# Side-chain replacements in a minibinder against a poly A polymerase head domain protein

The target was a poly A polymerase head domain-containing protein from Alphaproteobacteria.

Target sequence: MNDNYTIVSLINNKVVKDIINFFERDSKELRLVGGCVRDAFLGRKTKDIDLAANAKPNEIIEILKKNKIKYELYGYKYGSVTAFIKNKKIQITSLRKDINQRGRDTNVIFTSDWKKDASRRDFTINSIYLSAEGKIYDYFNGQKDLYENKIKFIGKVQNRLEEDYLRIFRYYRFLGIFDIPKFSKQYERIIEINNLQAYNFLSNDIIRQEILKMFNMPFPLNCFYKKINGNEKEKREWLKNTINQFKKNNYKLGLNKCLNKLDLLK

Starting binder: MKKSKEDIKFDKEMLEYFKEKAKITRENIEELKKEGNPKVKEDIEKLEKLLEALEKLIEEGDPEKFSEAQLVIMLILQTLKRARKK

This is the structural model for those sequences.
Amino acid sequence: MNDNYTIVSLINNKVVKDIINFFERDSKELRLVGGCVRDAFLGRKTKDIDLAANAKPNEIIEILKKNKIKYELYGYKYGSVTAFIKNKKIQITSLRKDINQRGRDTNVIFTSDWKKDASRRDFTINSIYLSAEGKIYDYFNGQKDLYENKIKFIGKVQNRLEEDYLRIFRYYRFLGIFDIPKFSKQYERIIEINNLQAYNFLSNDIIRQEILKMFNMPFPLNCFYKKINGNEKEKREWLKNTINQFKKNNYKLGLNKCLNKLDLLK
Amino acid sequence: MKKSKEDIKFDKEMLEYFKEKAKITRENIEELKKEGNPKVKEDIEKLEKLLEALEKLIEEGDPEKFSEAQLVIMLILQTLKRARKK
Repeated sequence: MNDNYTIVSLINNKVVKDIINFFERDSKELRLVGGCVRDAFLGRKTKDIDLAANAKPNEIIEILKKNKIKYELYGYKYGSVTAFIKNKKIQITSLRKDINQRGRDTNVIFTSDWKKDASRRDFTINSIYLSAEGKIYDYFNGQKDLYENKIKFIGKVQNRLEEDYLRIFRYYRFLGIFDIPKFSKQYERIIEINNLQAYNFLSNDIIRQEILKMFNMPFPLNCFYKKINGNEKEKREWLKNTINQFKKNNYKLGLNKCLNKLDLLK
Repeated sequence: MKKSKEDIKFDKEMLEYFKEKAKITRENIEELKKEGNPKVKEDIEKLEKLLEALEKLIEEGDPEKFSEAQLVIMLILQTLKRARKK
């Protein structure tokens, strides 16, 4: 399909242009970010459009109301508003900094600083911004990492995992974005250091949801590749059988079966 | 056997991370003591024992025990969070 395969197609999307213009009329800057930008650099179809807004959540709502755009507030406490335009679901998120270092506070602070918003995101490849004019803002060398097929955390890895241990499973999931990912021995070591904490702090249901997302990645075998024994054919058969077991159990298969086979925590 | 140059750098960076966490923990214990809240007396005692354990692990510097050091840090963070709510 030819929807938003390239950067040019993404910025020339009429829905994207219209929304950005509505915000610019009120002196609020929007930039494309996240999966849609990453996938466009990879020449892949983009289904969802994500925009970062230099506007507080209530200001986003005001602009959407002014322009008669339907929206939902499911993620409002995290600064996210979902707009619905011409059968497109567009997520608009205020620039924010996450606070998770103090014993009392896990709140989000809104900011006007684009680099601070970039730094709260998990991986360099997911933190590339694109303006309506086609200007690329790449604060953490995400383009280089995309070229090298590398999944790289933004910031100090141990701190990022301590903030949210789900990032271990997200790392494995995003290995599936590449046909030939660059695996990291250093990341495997740091993940091993944190495995016990991940089990202690994450619910099985949250982990299961990430594993199900791995099955839907462009190259789902690569999410598991280093954790499965055997040759290429045996690994592919393992994946097929594992997906079928999840289907047969209405996607509620026990994590011990999956995690033990994956050896993700060892 | 010989560690790679990359492994030596990794181990050094992890030890520096543990040292920074120990420093922050000591600062938080001193803050709690200065506040004088009697409800957190047991939390302070637990934090001091956990900090001692972390400092011993840092002094040993054994990469095979980095997982244990990280677990101690997480117990410290949980105890601080509980104490700050009181």

All structures and binding outcomes described here were predicted by computation, not measured.

## The flanks of the interface

The first mutant carried Leu71Met/Arg84Trp in the binder's third helix. Leu71 had grazed target Leu196, Gln197 and Asn200, while Arg84 had no steady partner. Predicted binding improved, and both replacements were kept. Met71 settled against target Gln197 and Trp84 against target Arg104, while binder Asn28 and Glu31 engaged target Arg102. Flexible methionine and the broad tryptophan ring may both have improved packing.

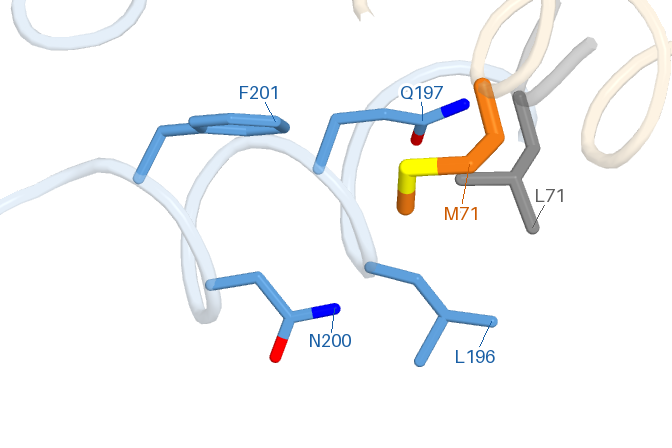
Leu71Met near target Leu196, Gln197 and Asn200, with the old side chain gray, the new one orange and target residues blue. Each close-up shows one of several predicted models, with close polar atoms joined by dashes; only those that persist from model to model count as bonds in the text.

Glu13Ser/Lys81Leu altered residues that had brushed target Gln186 and Gly103, respectively. Introduced into the best design so far, the pair severely compromised predicted affinity. No reliable binding arrangement emerged, which the loss of such light contacts did not readily explain.

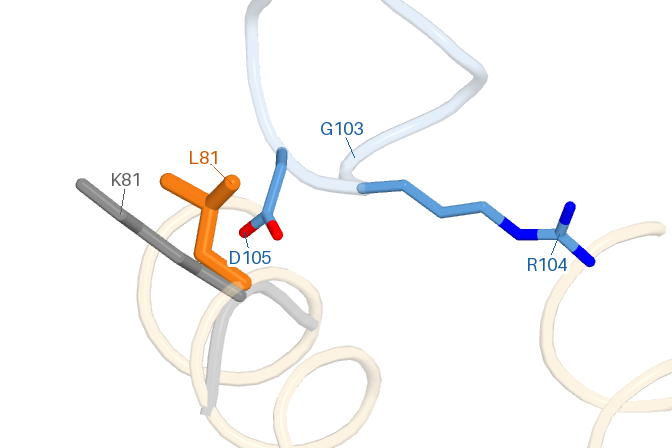
Lys81Leu overlaid on the earlier pose, near target Gly103, Arg104 and Asp105.

## The central helical face

In Phe10Asp/Ala69Gly, Phe10 of the first helix had rested against target Gln186, Arg189, Ile190 and Ile193, whereas Ala69 had no steady contact. The modelled interaction was greatly weakened, and the binder could not be placed reliably. A charge beside the isoleucines was probably costly, although glycine may also have loosened the third helix.

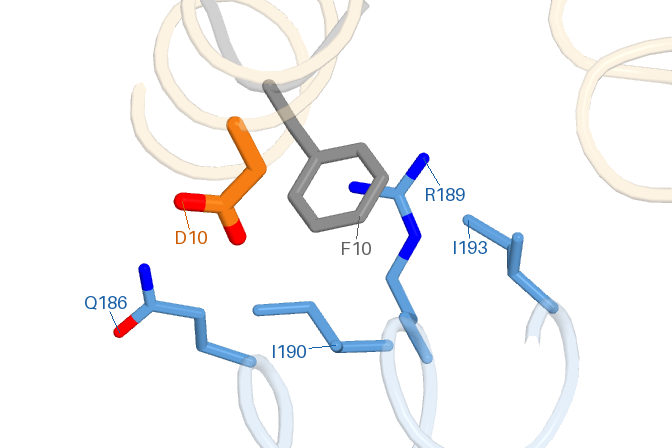
Phe10Asp beside target Arg189, Ile190 and Ile193.

Asp11Glu/Lys21Gln/Gln70Asn changed three polar links. Asp11 and Lys21 had formed salt bridges with target Arg189 and Glu162, and Gln70 had hydrogen-bonded to target Gln158. Computed binding worsened, with no dependable pose. These links may require a particular reach as well as the appropriate charge.

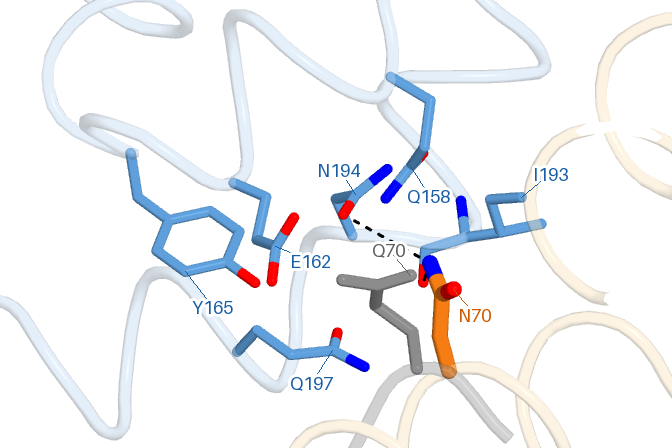
Gln70Asn among target Gln158, Tyr165, Ile193 and Gln197.

Phe10Val/Asn28Met/Leu80Met changed the ring beside the target isoleucines, together with Asn28, which had bonded to the backbone of target Arg102, and Leu80, which had lain against target Gly103. Predicted affinity was greatly improved, and this became the best design so far. Val10 retained the ring's partners except target Ile193, both methionines packed where their predecessors had, and binder Ser67 gained a hydrogen bond to target Gln197. A small nonpolar residue apparently sufficed at position 10, but no single replacement could be credited.

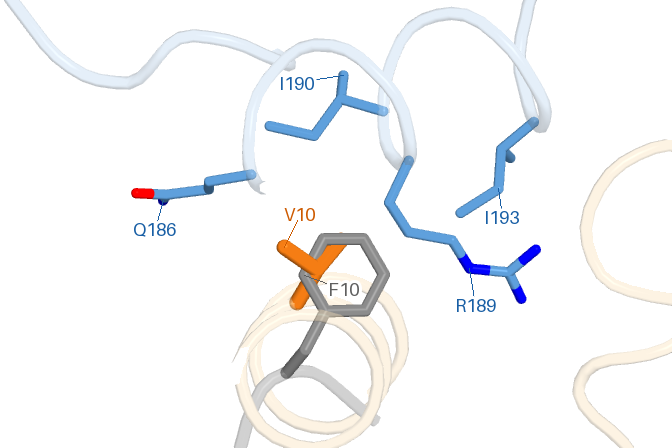
Phe10Val beside target Gln186, Arg189 and Ile190.

## Along the third helix

Before Pro63Gln/Met71His, the loop residue Pro63 had skimmed target Arg189, and Met71 had covered target Gln197, Asn200 and Phe201. In this mutant, the predicted interaction was much weakened. Gln63 and His71 made hydrogen bonds to target Arg189 and Gln197, respectively, but these probably could not repay the lost packing or loop rigidity.

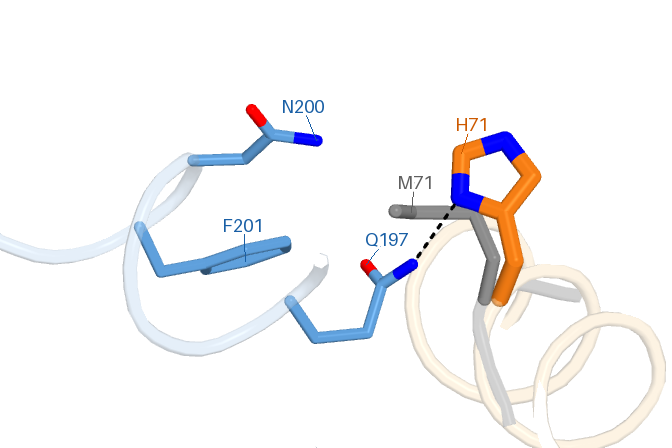
Met71His beside target Gln197, Asn200 and Phe201.

Leu77Trp/Met80Ala replaced residues lying against target Glu162 and Gly103, respectively. Predicted binding held about level, and the pair was not adopted. Trp77 hydrogen-bonded to target Glu162 and reached target Arg102 and Gly103, perhaps offsetting the fainter contact of Ala80.

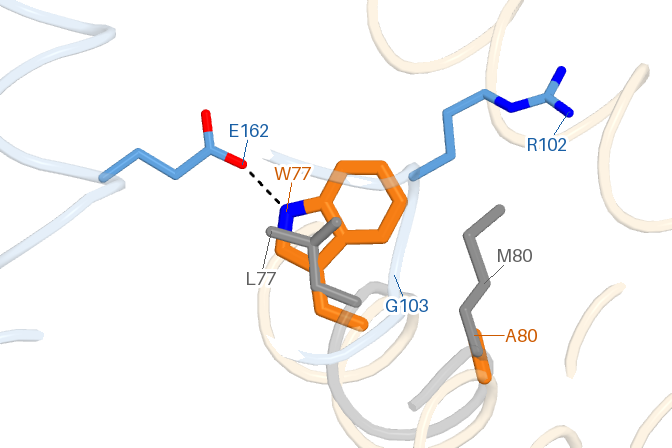
Leu77Trp/Met80Ala near target Arg102, Gly103 and Glu162.

In Ile73Val/Lys85Arg, Ile73 had just reached target Glu162, and Lys85 had formed a salt bridge with target Asp105. The pair gave an improved computed affinity and was carried forward. Val73 remained marginal and Arg85 had no steady partner, so the contacts did not explain the gain.

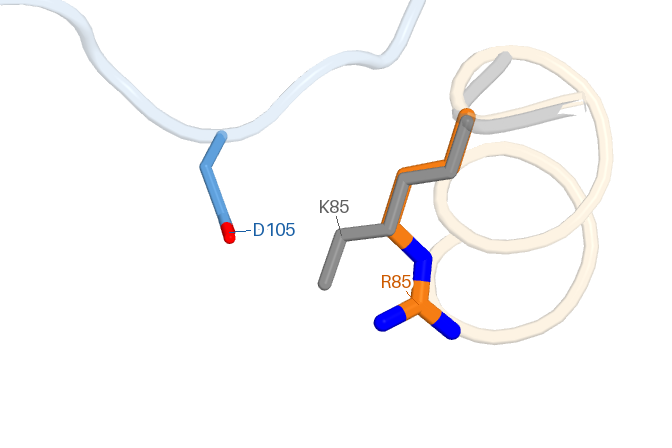
Lys85Arg near target Asp105.

## Charged contacts and the outer surface

Asp7Val/Lys21Asp altered a light contact with target Arg189 and the salt bridge to target Glu162. The predicted interaction was greatly weakened, leaving no reliable pose. Asp21 would face another carboxylate, making repulsion a likely contributor.

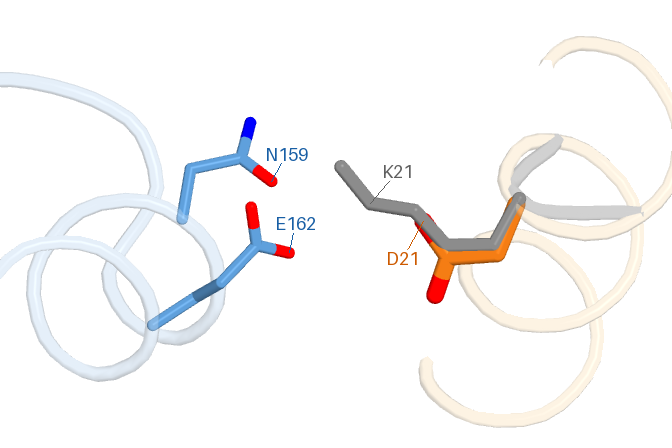
Lys21Asp overlaid on the earlier pose, near target Asn159 and Glu162.

Ile8Glu/Lys39Glu changed a first-helix residue and a loop residue, neither in steady contact with the target. Modelled binding held, and neither replacement was retained. Both glutamates also stayed clear of the target, which probably explained the tolerance.

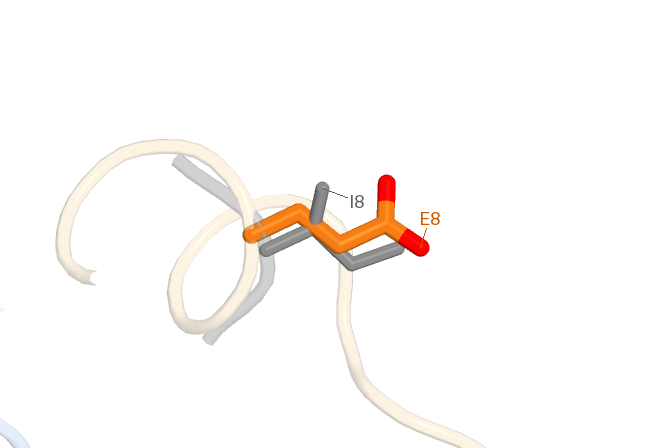
Ile8Glu, with no target residue close enough to draw.

In Tyr17Gly/Met80Lys/Lys81Gln, Tyr17 had leaned on target Gln158 and hydrogen-bonded to target Glu162. Met80 had touched target Gly103, and Lys81 by now paired with target Asp105. Together, the replacements severely compromised expected affinity. Gly17 and Lys80 had no steady partners, Gln81 only grazed target Asn100, and binder Met28 and Glu31 released target Arg102. Losses on both helices probably added up.

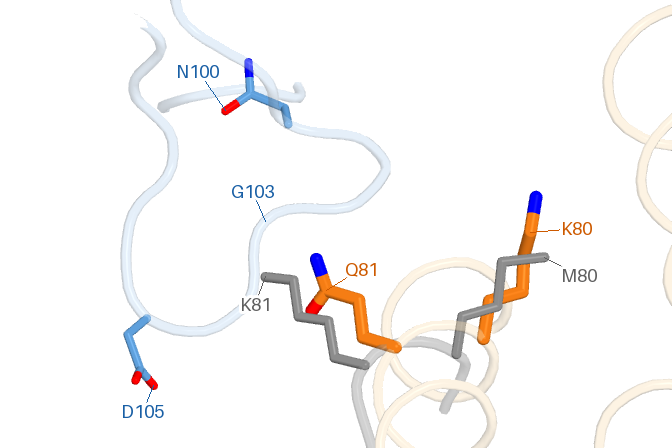
Met80Lys/Lys81Gln near target Asn100, Gly103 and Asp105.

Ser67Val/Leu77Arg/Lys81Tyr changed residues that had, respectively, hydrogen-bonded to Gln197, packed against Glu162 and paired with Asp105 of the target. The computed interaction was much weakened. Val67 instead met target Ile193, Arg77 bonded to the backbone of target Glu162, and Tyr81 lay against target Gly103. These contacts seemed poor substitutes for those of the serine hydroxyl and lysine charge.

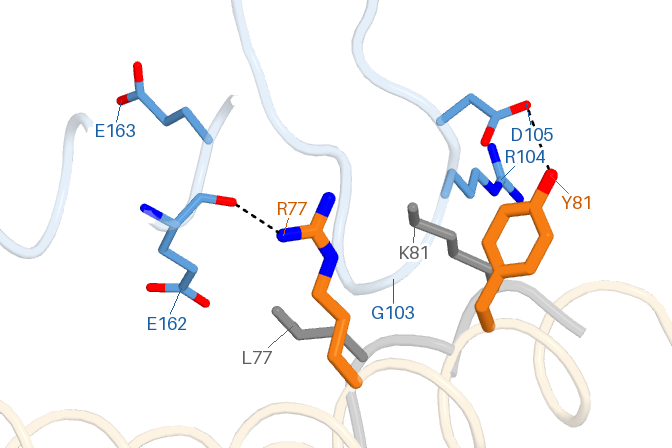
Leu77Arg/Lys81Tyr near target Gly103, Asp105 and Glu162.

Glu52Lys/Ile58Val lay in the second helix, where neither residue had a steady target partner. Predicted binding was essentially unchanged, and the pair was set aside. The new residues likewise made no lasting contact, consistent with a scaffolding role for this helix.

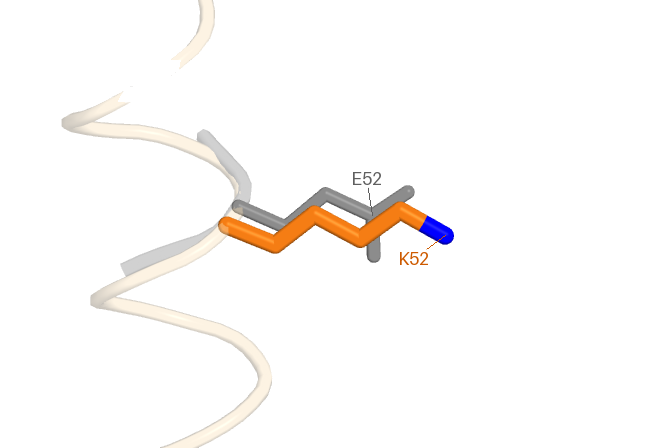
Glu52Lys, with no target residue close enough to draw.

## Packing and polar contacts across both helices

In Glu6Thr/Met74Ile, Glu6 had brushed target Lys185 and Gln186, while Met74 had nestled among target Tyr165, Gln197 and Phe201. Introduced into the binder, the pair lowered predicted affinity. Thr6 packed more closely against its neighbors, but Ile74 lost target Gln197. Branched isoleucine may have lacked methionine's reach.

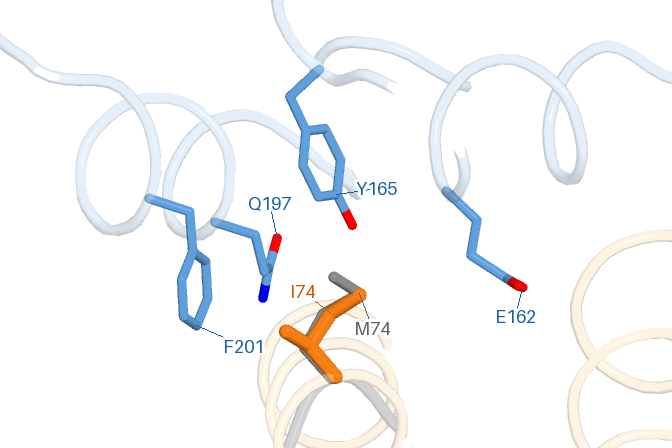
Met74Ile among target Tyr165, Gln197 and Phe201.

Lys21Val/Glu31Asp changed the salt-bridge partners of target Glu162 and Arg102. In this mutant, the modelled interaction was greatly weakened. Both bridges disappeared, presumably because valine lacked a charge and aspartate was too short.

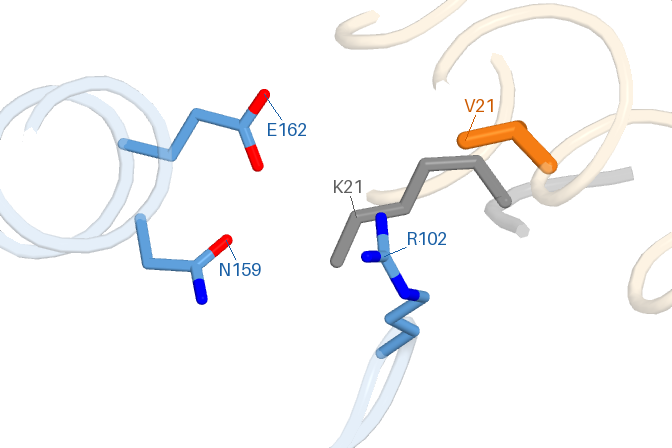
Lys21Val near target Arg102, Asn159 and Glu162.

Before Glu6Gln/Met14Gly/Tyr17Trp, Glu6 had skimmed target Lys185 and Gln186, Met14 had packed against target Gln158 and Ile193, and Tyr17 had engaged target Gln158 and Glu162. Predicted binding worsened sharply. The binder adopted a different pose, with Gly14 out of contact and Trp17 against target Gln143 and Tyr147. Removing one side chain while enlarging its neighbor may have spoiled the original fit.

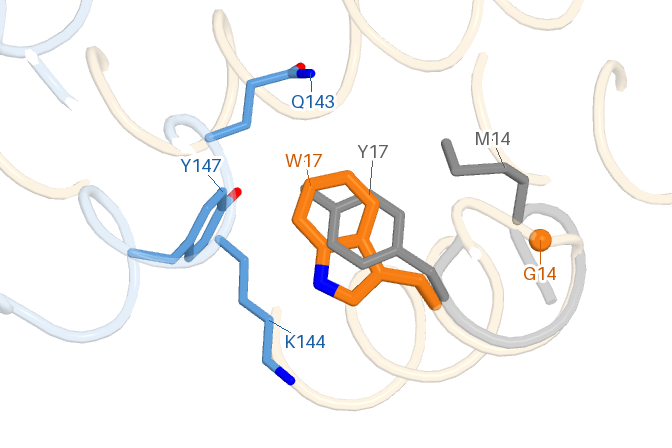
Met14Gly/Tyr17Trp near target Gln143, Lys144 and Tyr147, with the old binder overlaid on the new pose.

Tyr17Thr/Glu31Arg/Pro63Leu altered the ring beside target Gln158 and Glu162, the bridge to target Arg102, and a faint contact with target Arg189. The resulting computed affinity was severely compromised. Leu63 remained marginal, while Thr17 and Arg31 had no steady partners. Threonine was probably too short, and Arg31 may have been repelled by target Arg102.

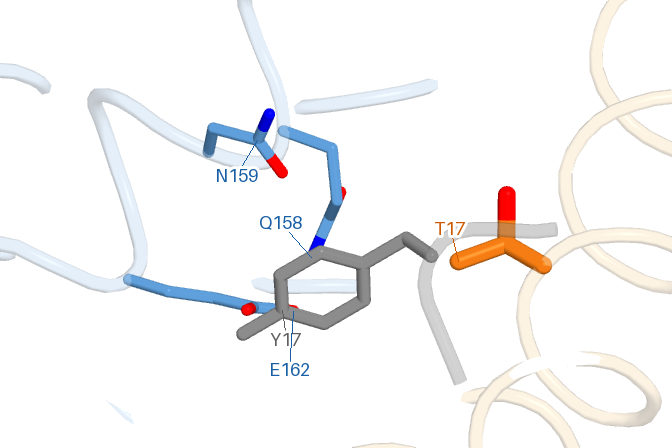
Tyr17Thr near target Gln158, Asn159 and Glu162.

## The whole interface

The best design overall combined Phe10Val/Asn28Met/Leu71Met/Ile73Val/Leu80Met/Arg84Trp/Lys85Arg. It had a confidently modelled interface and was predicted to bind far better than the starting binder.

Final binder: MKKSKEDIKVDKEMLEYFKEKAKITREMIEELKKEGNPKVKEDIEKLEKLLEALEKLIEEGDPEKFSEAQMVVMLILQTMKRAWRK

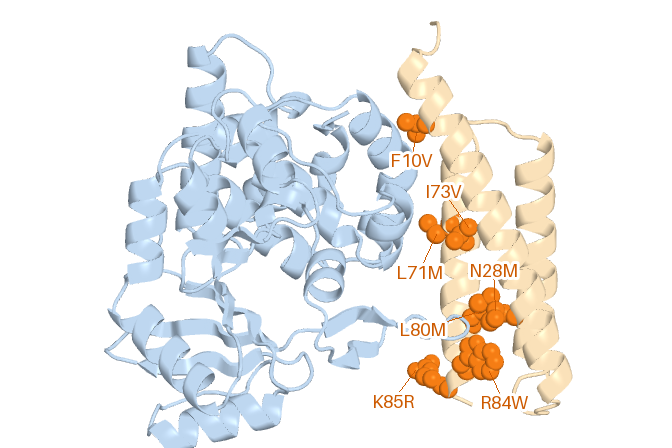
The final complex, with the target pale blue, the binder pale orange and side chains that differ from the start as orange spheres.

The predictions favored nonpolar packing in two regions: binder Val10, Met14 and Phe66 over the target's Ile190 and Ile193 patch, and flexible Met71 and Met74 around target Tyr165, Gln197 and Phe201. Binder Met28, Met80 and Trp84 covered the target loop from Arg102 to Arg104.

Around this packing, the favored designs matched charges, pairing binder Asp11, Lys21, Glu31 and Lys81 with target Arg189, Glu162, Arg102 and Asp105, respectively. Binder Tyr17, Ser67 and Gln70 supplied hydrogen bonds to target Glu162, Gln197 and Gln158.

Because replacements came in groups, individual preferences remained inferences. With that caution, the predictions argued against a negative charge at binder position 10, shorter side chains at 14, 71 or 74, and replacement of Tyr17 or the salt-bridging residues, even by close relatives.